A tryptophan on one helix of ClpS, the adaptor protein of the bacterial ATP-dependent Clp protease, was the landmark of this site. The binder, a nanobody numbered here sequentially along its chain, gathered around it.

Target sequence: MNSSLANRWTASLTTPVTKQREQGSGPDLLDAYRVVLFNDEEHTFEEVIEQIIKAVRCSRQKAEKHTWEVHTRGRSIVFAGAMLLCLRVSSILEEIALKTEIQTS

Starting nanobody: EVQLLESGGGEVQPGGSLRLSCAASGFTVGTAWTSWYRQAPGKQREWVSHISNTGFTLYAESVKGRFTISRDNAKNTLYLQMSSLRAEDTAVYYCARIDTRGIAGGAVWGQGTLVTVKP

Backbone model:
């Protein structure tokens, strides 16, 4: 429900992986998952920076780097870790309707 | 009206140095995200470096350790100090004010200044 915007960026002429194939439904593996943040036209740099800091608990410098990567490359891997931690990070990012995806390595 | 005027380009030998300047008007460099890009003949424009509104700098891997971005807020001017120049650094260099009101936003570009590193 919070992520009803499936495939929002497929209109950019490239279809990235829009689904994750779950492997194993058991306990999370360390560093098996990554949170990817995508660009949009609805948030300022400051809004994104502040939300990344809140979600990832990283330095402002690292959040600025992630924000720049989203701006220039369309996406950034902002966190890597166990599935439960990735779900928490993604949930916090999506509190302000940022677009995220959890991917396996 | 936001305007950016690059200067300082020219011809240089490999291993040489050059300082590019970007005089800005219509906005305050010290509170903006500004960056340098370059475009070599036949290639897409590529990012070189930026300085954020808080003063943090970031560099493309290909120029890290050789180029330094800086600004002089009193002169409202952005700089790119280039050293250890290589033939692959030959390009038109552009400064840009990044539109940070949207994360997918664009930029206002200068007209560019040509840097040629002779083979």

That tryptophan, target W68, lay against binder W33, W47, H50 and I98. CDR2 covered the target helix around E64, while CDR3 reached target F45 and the loop from N39 to T44. All structures and effects described here came from computation, not from experiment. Each variant was built on and compared with the reference, the best design up to that point.

## Variant 1: N53T/G105I

According to the prediction, N53T/G105I made the binder worse at holding the target. Binder N53 had only grazed target E46, R60 and E64, as G105 had target H71. No reliable pose emerged, and such faint contacts did not explain the loss.

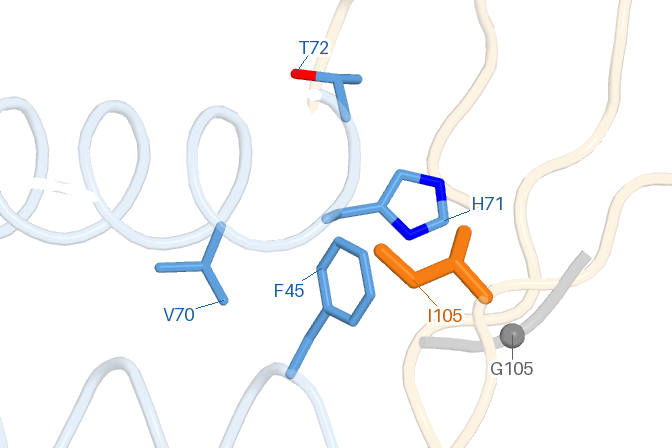
G105I laid onto the reference pose, with the old residue gray, the new one orange, and target F45, V70, H71 and T72 blue. Dashes in these pictures mark polar contacts in a single prediction; only those that persist from model to model count as bonds in the text.

## Variant 2: S52G/R101K

Modelling S52G/R101K suggested poorer binding. Binder S52 had hydrogen-bonded to target E64, whereas R101 had only brushed target H43 and T44. Losing the serine hydroxyl was a plausible cause, but the pose was uncertain and neither mutation was tested alone.

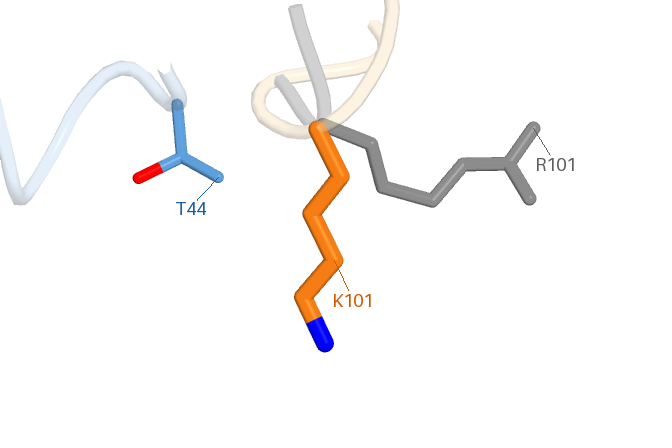
R101K laid onto the reference pose beside target T44.

## Variant 3: D99G/G105L

With D99G/G105L, the complex was predicted to form far less readily. These CDR3 residues had scarcely met target F45 and H71, respectively, and the variant could not be placed with confidence. Adding one glycine and removing another may have altered the loop's shape.

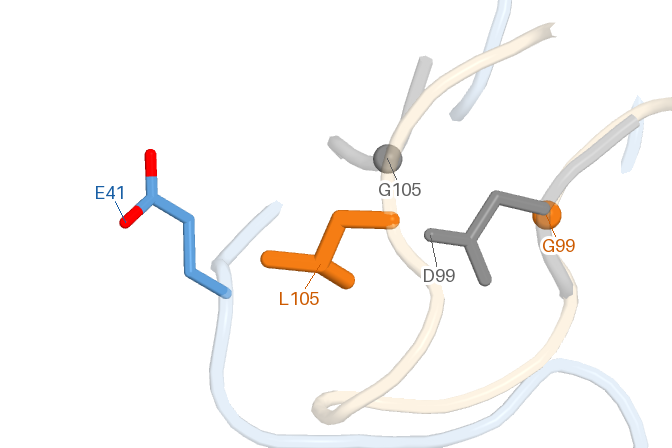
D99G and G105L overlaid on the reference pose, with target E41.

## Variant 4: A104V

Here A104V lowered predicted binding. Binder A104 had shared a backbone hydrogen bond with target D40. A branched side chain might have disturbed that close approach, although there was no dependable pose to show it.

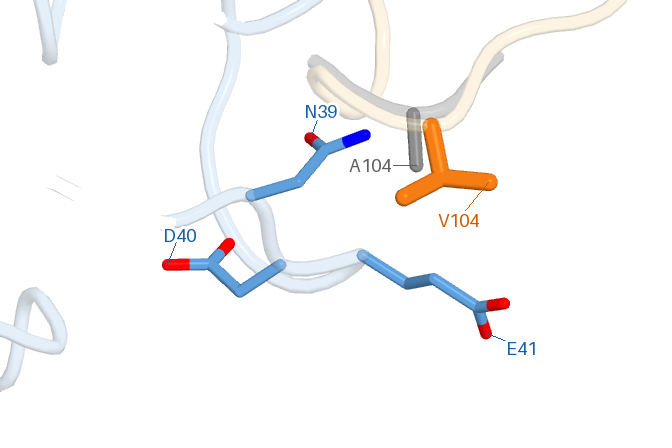
A104V with target N39, D40 and E41.

## Variant 5: I103A/G106S

The prediction for I103A/G106S was a much weaker hold on the target. Binder I103 had nestled among target N39, D40, V48, T67 and V70, its backbone bonding to H43 and H71, while binder G106 had no lasting contact. Alanine probably left this pocket underfilled, but the pose was unresolved and G106S could have contributed.

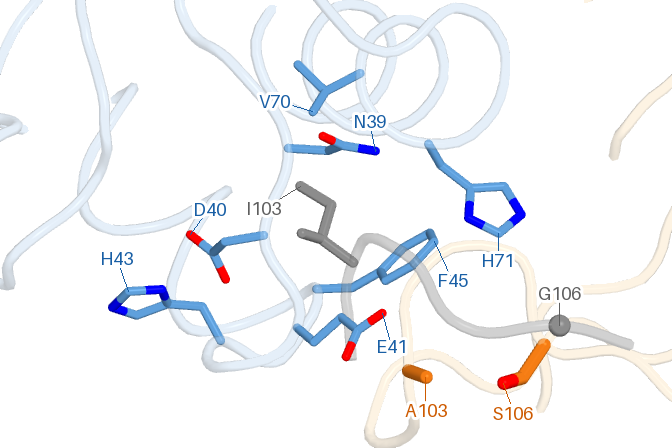
I103A and G106S overlaid on the reference pose near target N39, D40, H43, V70 and H71.

## Variant 6: I103L

Modelling I103L suggested better binding. Leucine gave up contact with target T67, reached F45 and added a backbone hydrogen bond with D40, keeping those to H43 and H71. The same hydrophobic volume, branched farther from the backbone, apparently fitted the pocket better. I103L was carried forward into the reference.

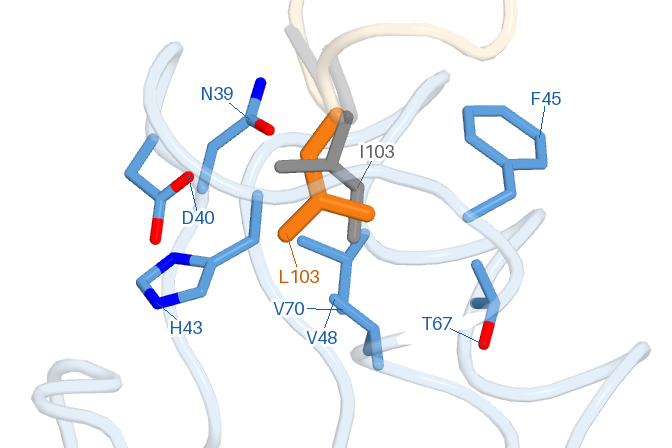
I103L among target N39, D40, H43, F45, V48, T67 and V70.

## Variant 7: I98W

After I98W, the complex was expected to form much less readily. Binder I98 had rested against target W68 and H71. No trustworthy pose was found, but an indole may simply have been too large for the space beside those rings.

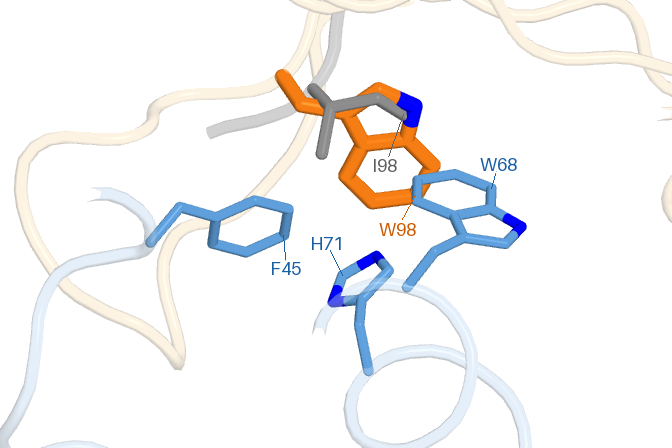
I98W laid onto the reference pose, with target F45, W68 and H71.

## Variant 8: S52T

S52T reduced computed binding. Threonine kept the hydrogen bond to target E64 and also pressed against that residue, but binder H50 lost a hydrogen bond to target W68. The added methyl may have nudged CDR2 out of position.

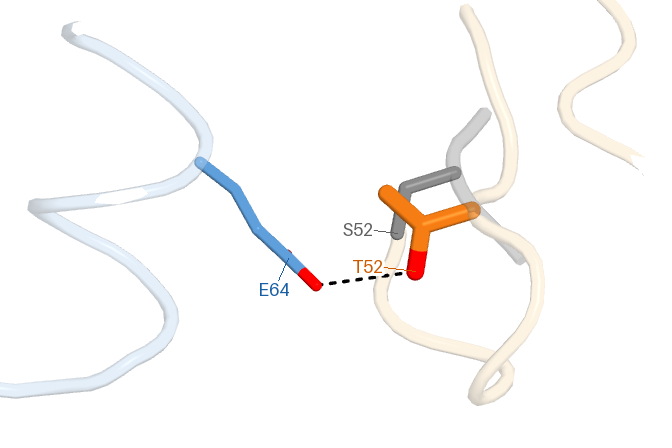
S52T beside target E64.

## Variant 9: F56R

According to the prediction, F56R left the binder far worse at holding the target. The ring of binder F56 had lain across target Q61 and E64. The new pose was uncertain, but flexible arginine presumably could not replace that flat surface, despite carrying a charge opposite to the glutamate's.

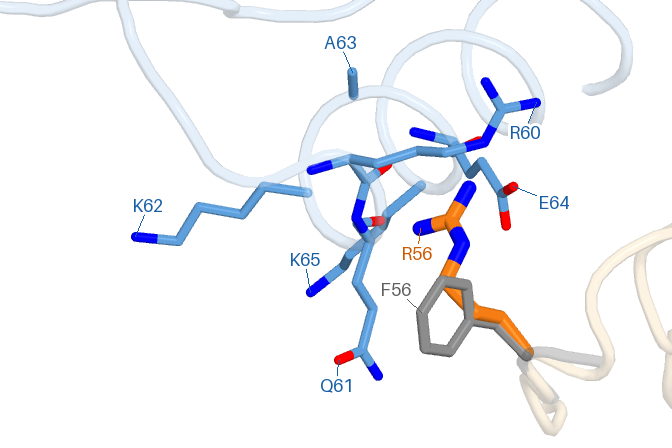
F56R overlaid on the reference pose along target R60 to K65.

## Variant 10: T100N/L103G

Calculations on T100N/L103G pointed to much poorer binding. Binder T100 had held target F45 through packing and a backbone hydrogen bond, and L103 had occupied the adjoining pocket. Glycine would leave that pocket empty, though with paired mutations and no reliable pose the loss could not be apportioned.

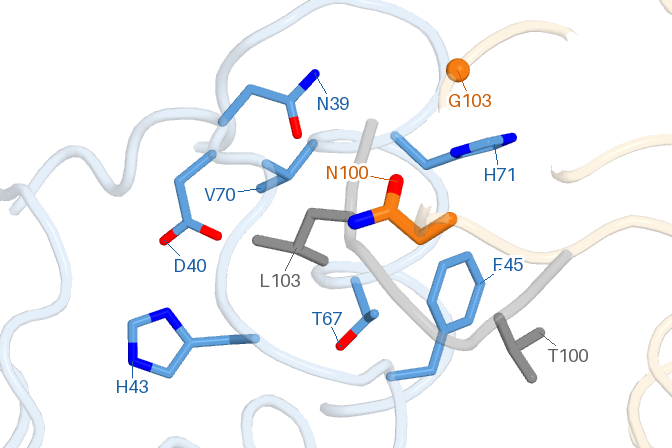
T100N and L103G laid onto the reference pose near target N39, H43, F45 and V70.

## Variant 11: W33H

With W33H, the modelled complex formed far less readily. Binder W33, in CDR1, had spanned target F45, E64 and W68. The variant had no convincing pose; histidine, smaller and more polar, probably could not bridge the two aromatic residues.

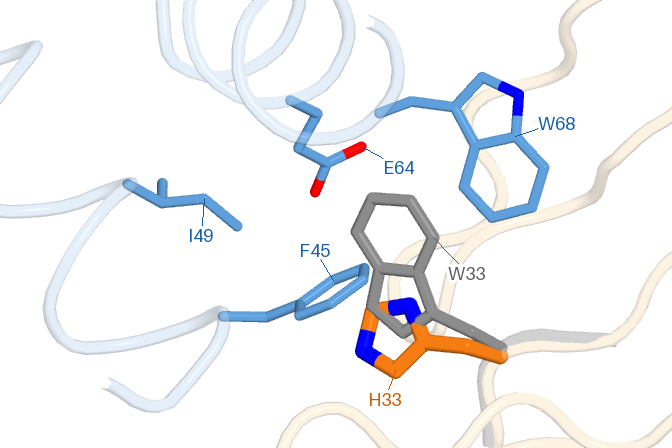
W33H overlaid on the reference pose, with target F45, I49, E64 and W68.

## Variant 12: S52N

Here S52N sharply lowered predicted binding. The short hydroxyl side chain of binder S52 had bonded to target E64. Asparagine can also donate hydrogen bonds, but gave no clear pose. Together with S52T, this suggested little room for anything larger than serine.

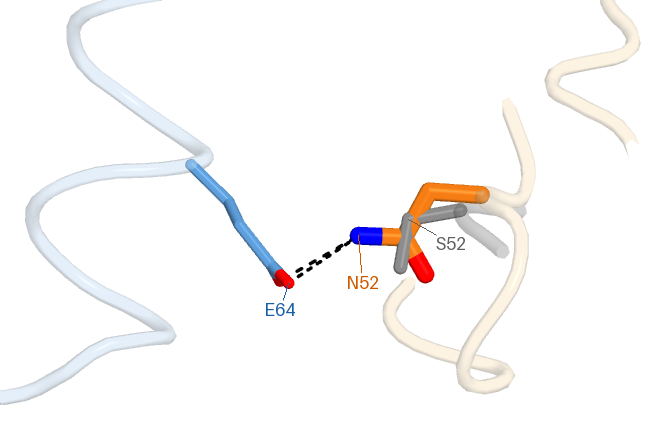
S52N beside target E64.

## Variant 13: G102S

By prediction, G102S made the binder better at holding the target. The CDR3 glycine had only skimmed the target loop, whereas serine hydrogen-bonded to the backbone of target E41. Binder A104 also settled against E41, although L103 lost its backbone bond with target D40. The new attachments seemed to outweigh that loss, and G102S joined I103L in the reference.

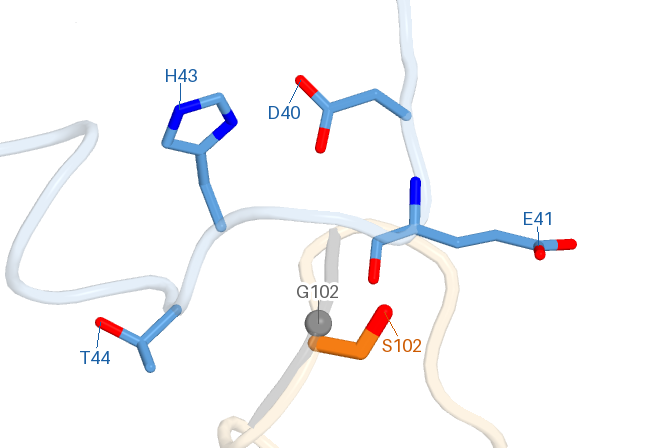
G102S with target D40, E41, H43 and T44.

## Variant 14: T100Q/S102T

Modelling T100Q/S102T suggested far poorer binding. Binder Q100 preserved the packing and backbone bond with target F45, but T102 leaned on target E41 without serine's hydrogen bond. Elsewhere, binder I98 gained contact with target F45, and binder T54 parted from target R60. The missing bond may have mattered, but neither mutation was isolated.

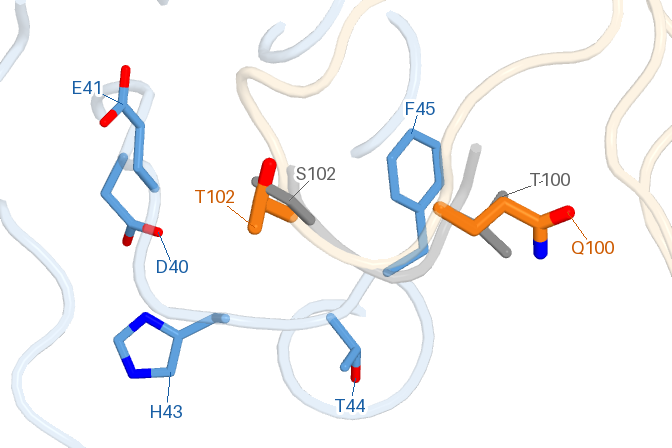
T100Q and S102T with target D40, E41, H43, T44 and F45.

## Variant 15: N53D/L103T

With N53D/L103T, the complex was predicted to form more readily. Binder T103 gave up leucine's packing against target N39 and V70 but still touched F45 and V48. It retained the backbone bonds to H43 and H71 and added hydrogen bonds to N39 and the backbone of D40, so its hydroxyl appeared to suit the pocket's polar rim. Binder I98 also reached target F45.

Binder D53 placed a negative charge near target E46 and E64, where asparagine had made little contact. Since like charges repel, threonine seemed the likelier source of the gain, but no variant separated them. Both mutations entered the reference.

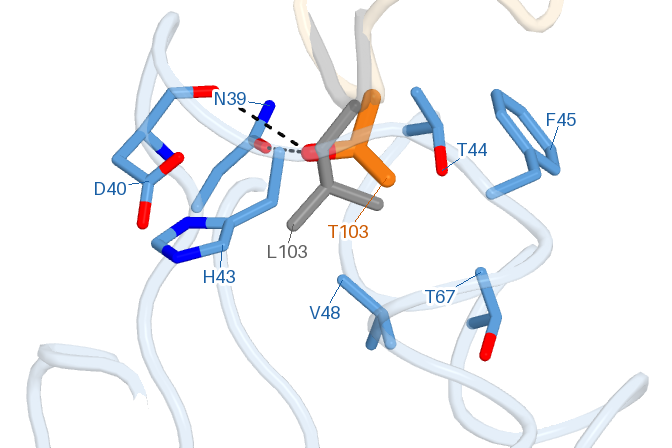
L103T among target N39, D40, H43, F45 and V48.

## Variant 16: R101L

R101L greatly lowered computed binding. Leucine, like arginine, hardly touched target H43 and T44, while binder W33 lost contact with target I49. These contacts did not account for so large an effect; the positive charge may have been useful near the acidic target surface.

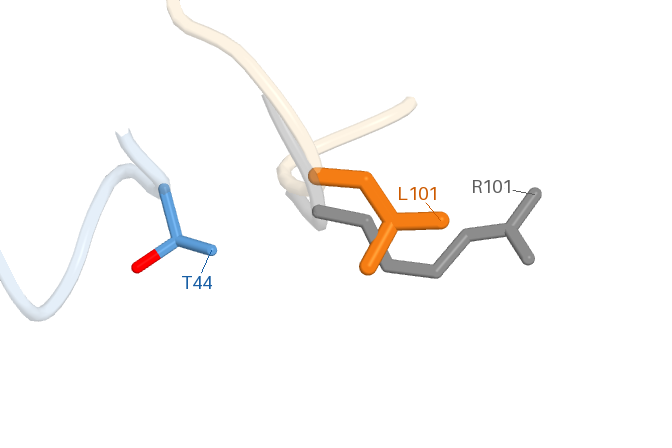
R101L beside target T44.

## Variant 17: W33V

The prediction for W33V was a far weaker hold on the target. Binder W33 had covered target F45, I49, E64 and W68, and the variant could not be reliably positioned. Valine is hydrophobic but short, so, as with histidine, the loss of the broad indole was the likely cause.

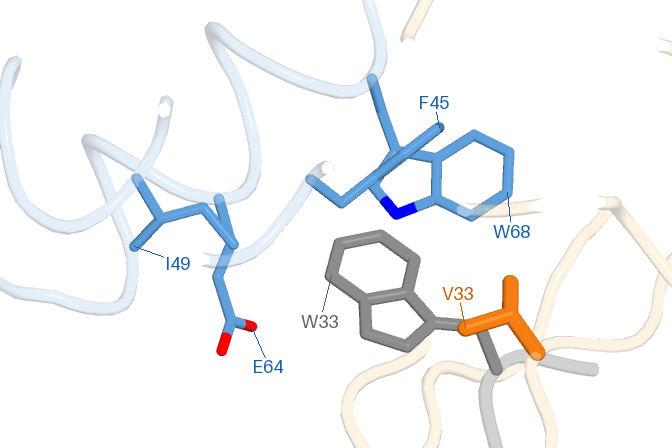
W33V with target F45, I49, E64 and W68.

## The final design and the target's preferences

The best design was variant 15, which differed from the start by N53D/G102S/I103T and was predicted to bind far better than it, with a confidently modelled interface.

Final nanobody: EVQLLESGGGEVQPGGSLRLSCAASGFTVGTAWTSWYRQAPGKQREWVSHISDTGFTLYAESVKGRFTISRDNAKNTLYLQMSSLRAEDTAVYYCARIDTRSTAGGAVWGQGTLVTVKP

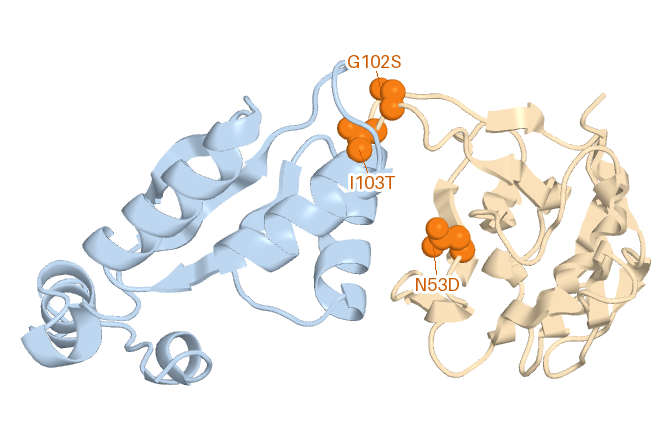
The whole final complex, with the target pale blue, the binder pale orange and the side chains that differ from the start as orange spheres.

Against target F45 and W68, the predictions favored a broad tryptophan at binder position 33 and a compact isoleucine at 98. Along the helix bearing target E64, they favored a small hydroxyl at binder 52 and a flat phenylalanine at 56. Binder W47, H50, T54 and L58 also lined the interface but were never varied.

In CDR3, they favored serine at 102, bonded to the backbone of target E41. At binder 103, leucine ranked above isoleucine, and threonine, combining packing with hydrogen bonds, ranked higher still when accompanied by D53. Binder R101 and A104 were best retained, and T100, which held target F45, was replaced only in pairs that fared badly.

The predictions disfavored shrinking binder W33, enlarging positions 52, 98 or 104, and placing arginine at 56 or leucine at 101. Alanine or glycine at 103 and bulky residues at 105 also looked worth avoiding, though that evidence came only from paired mutations.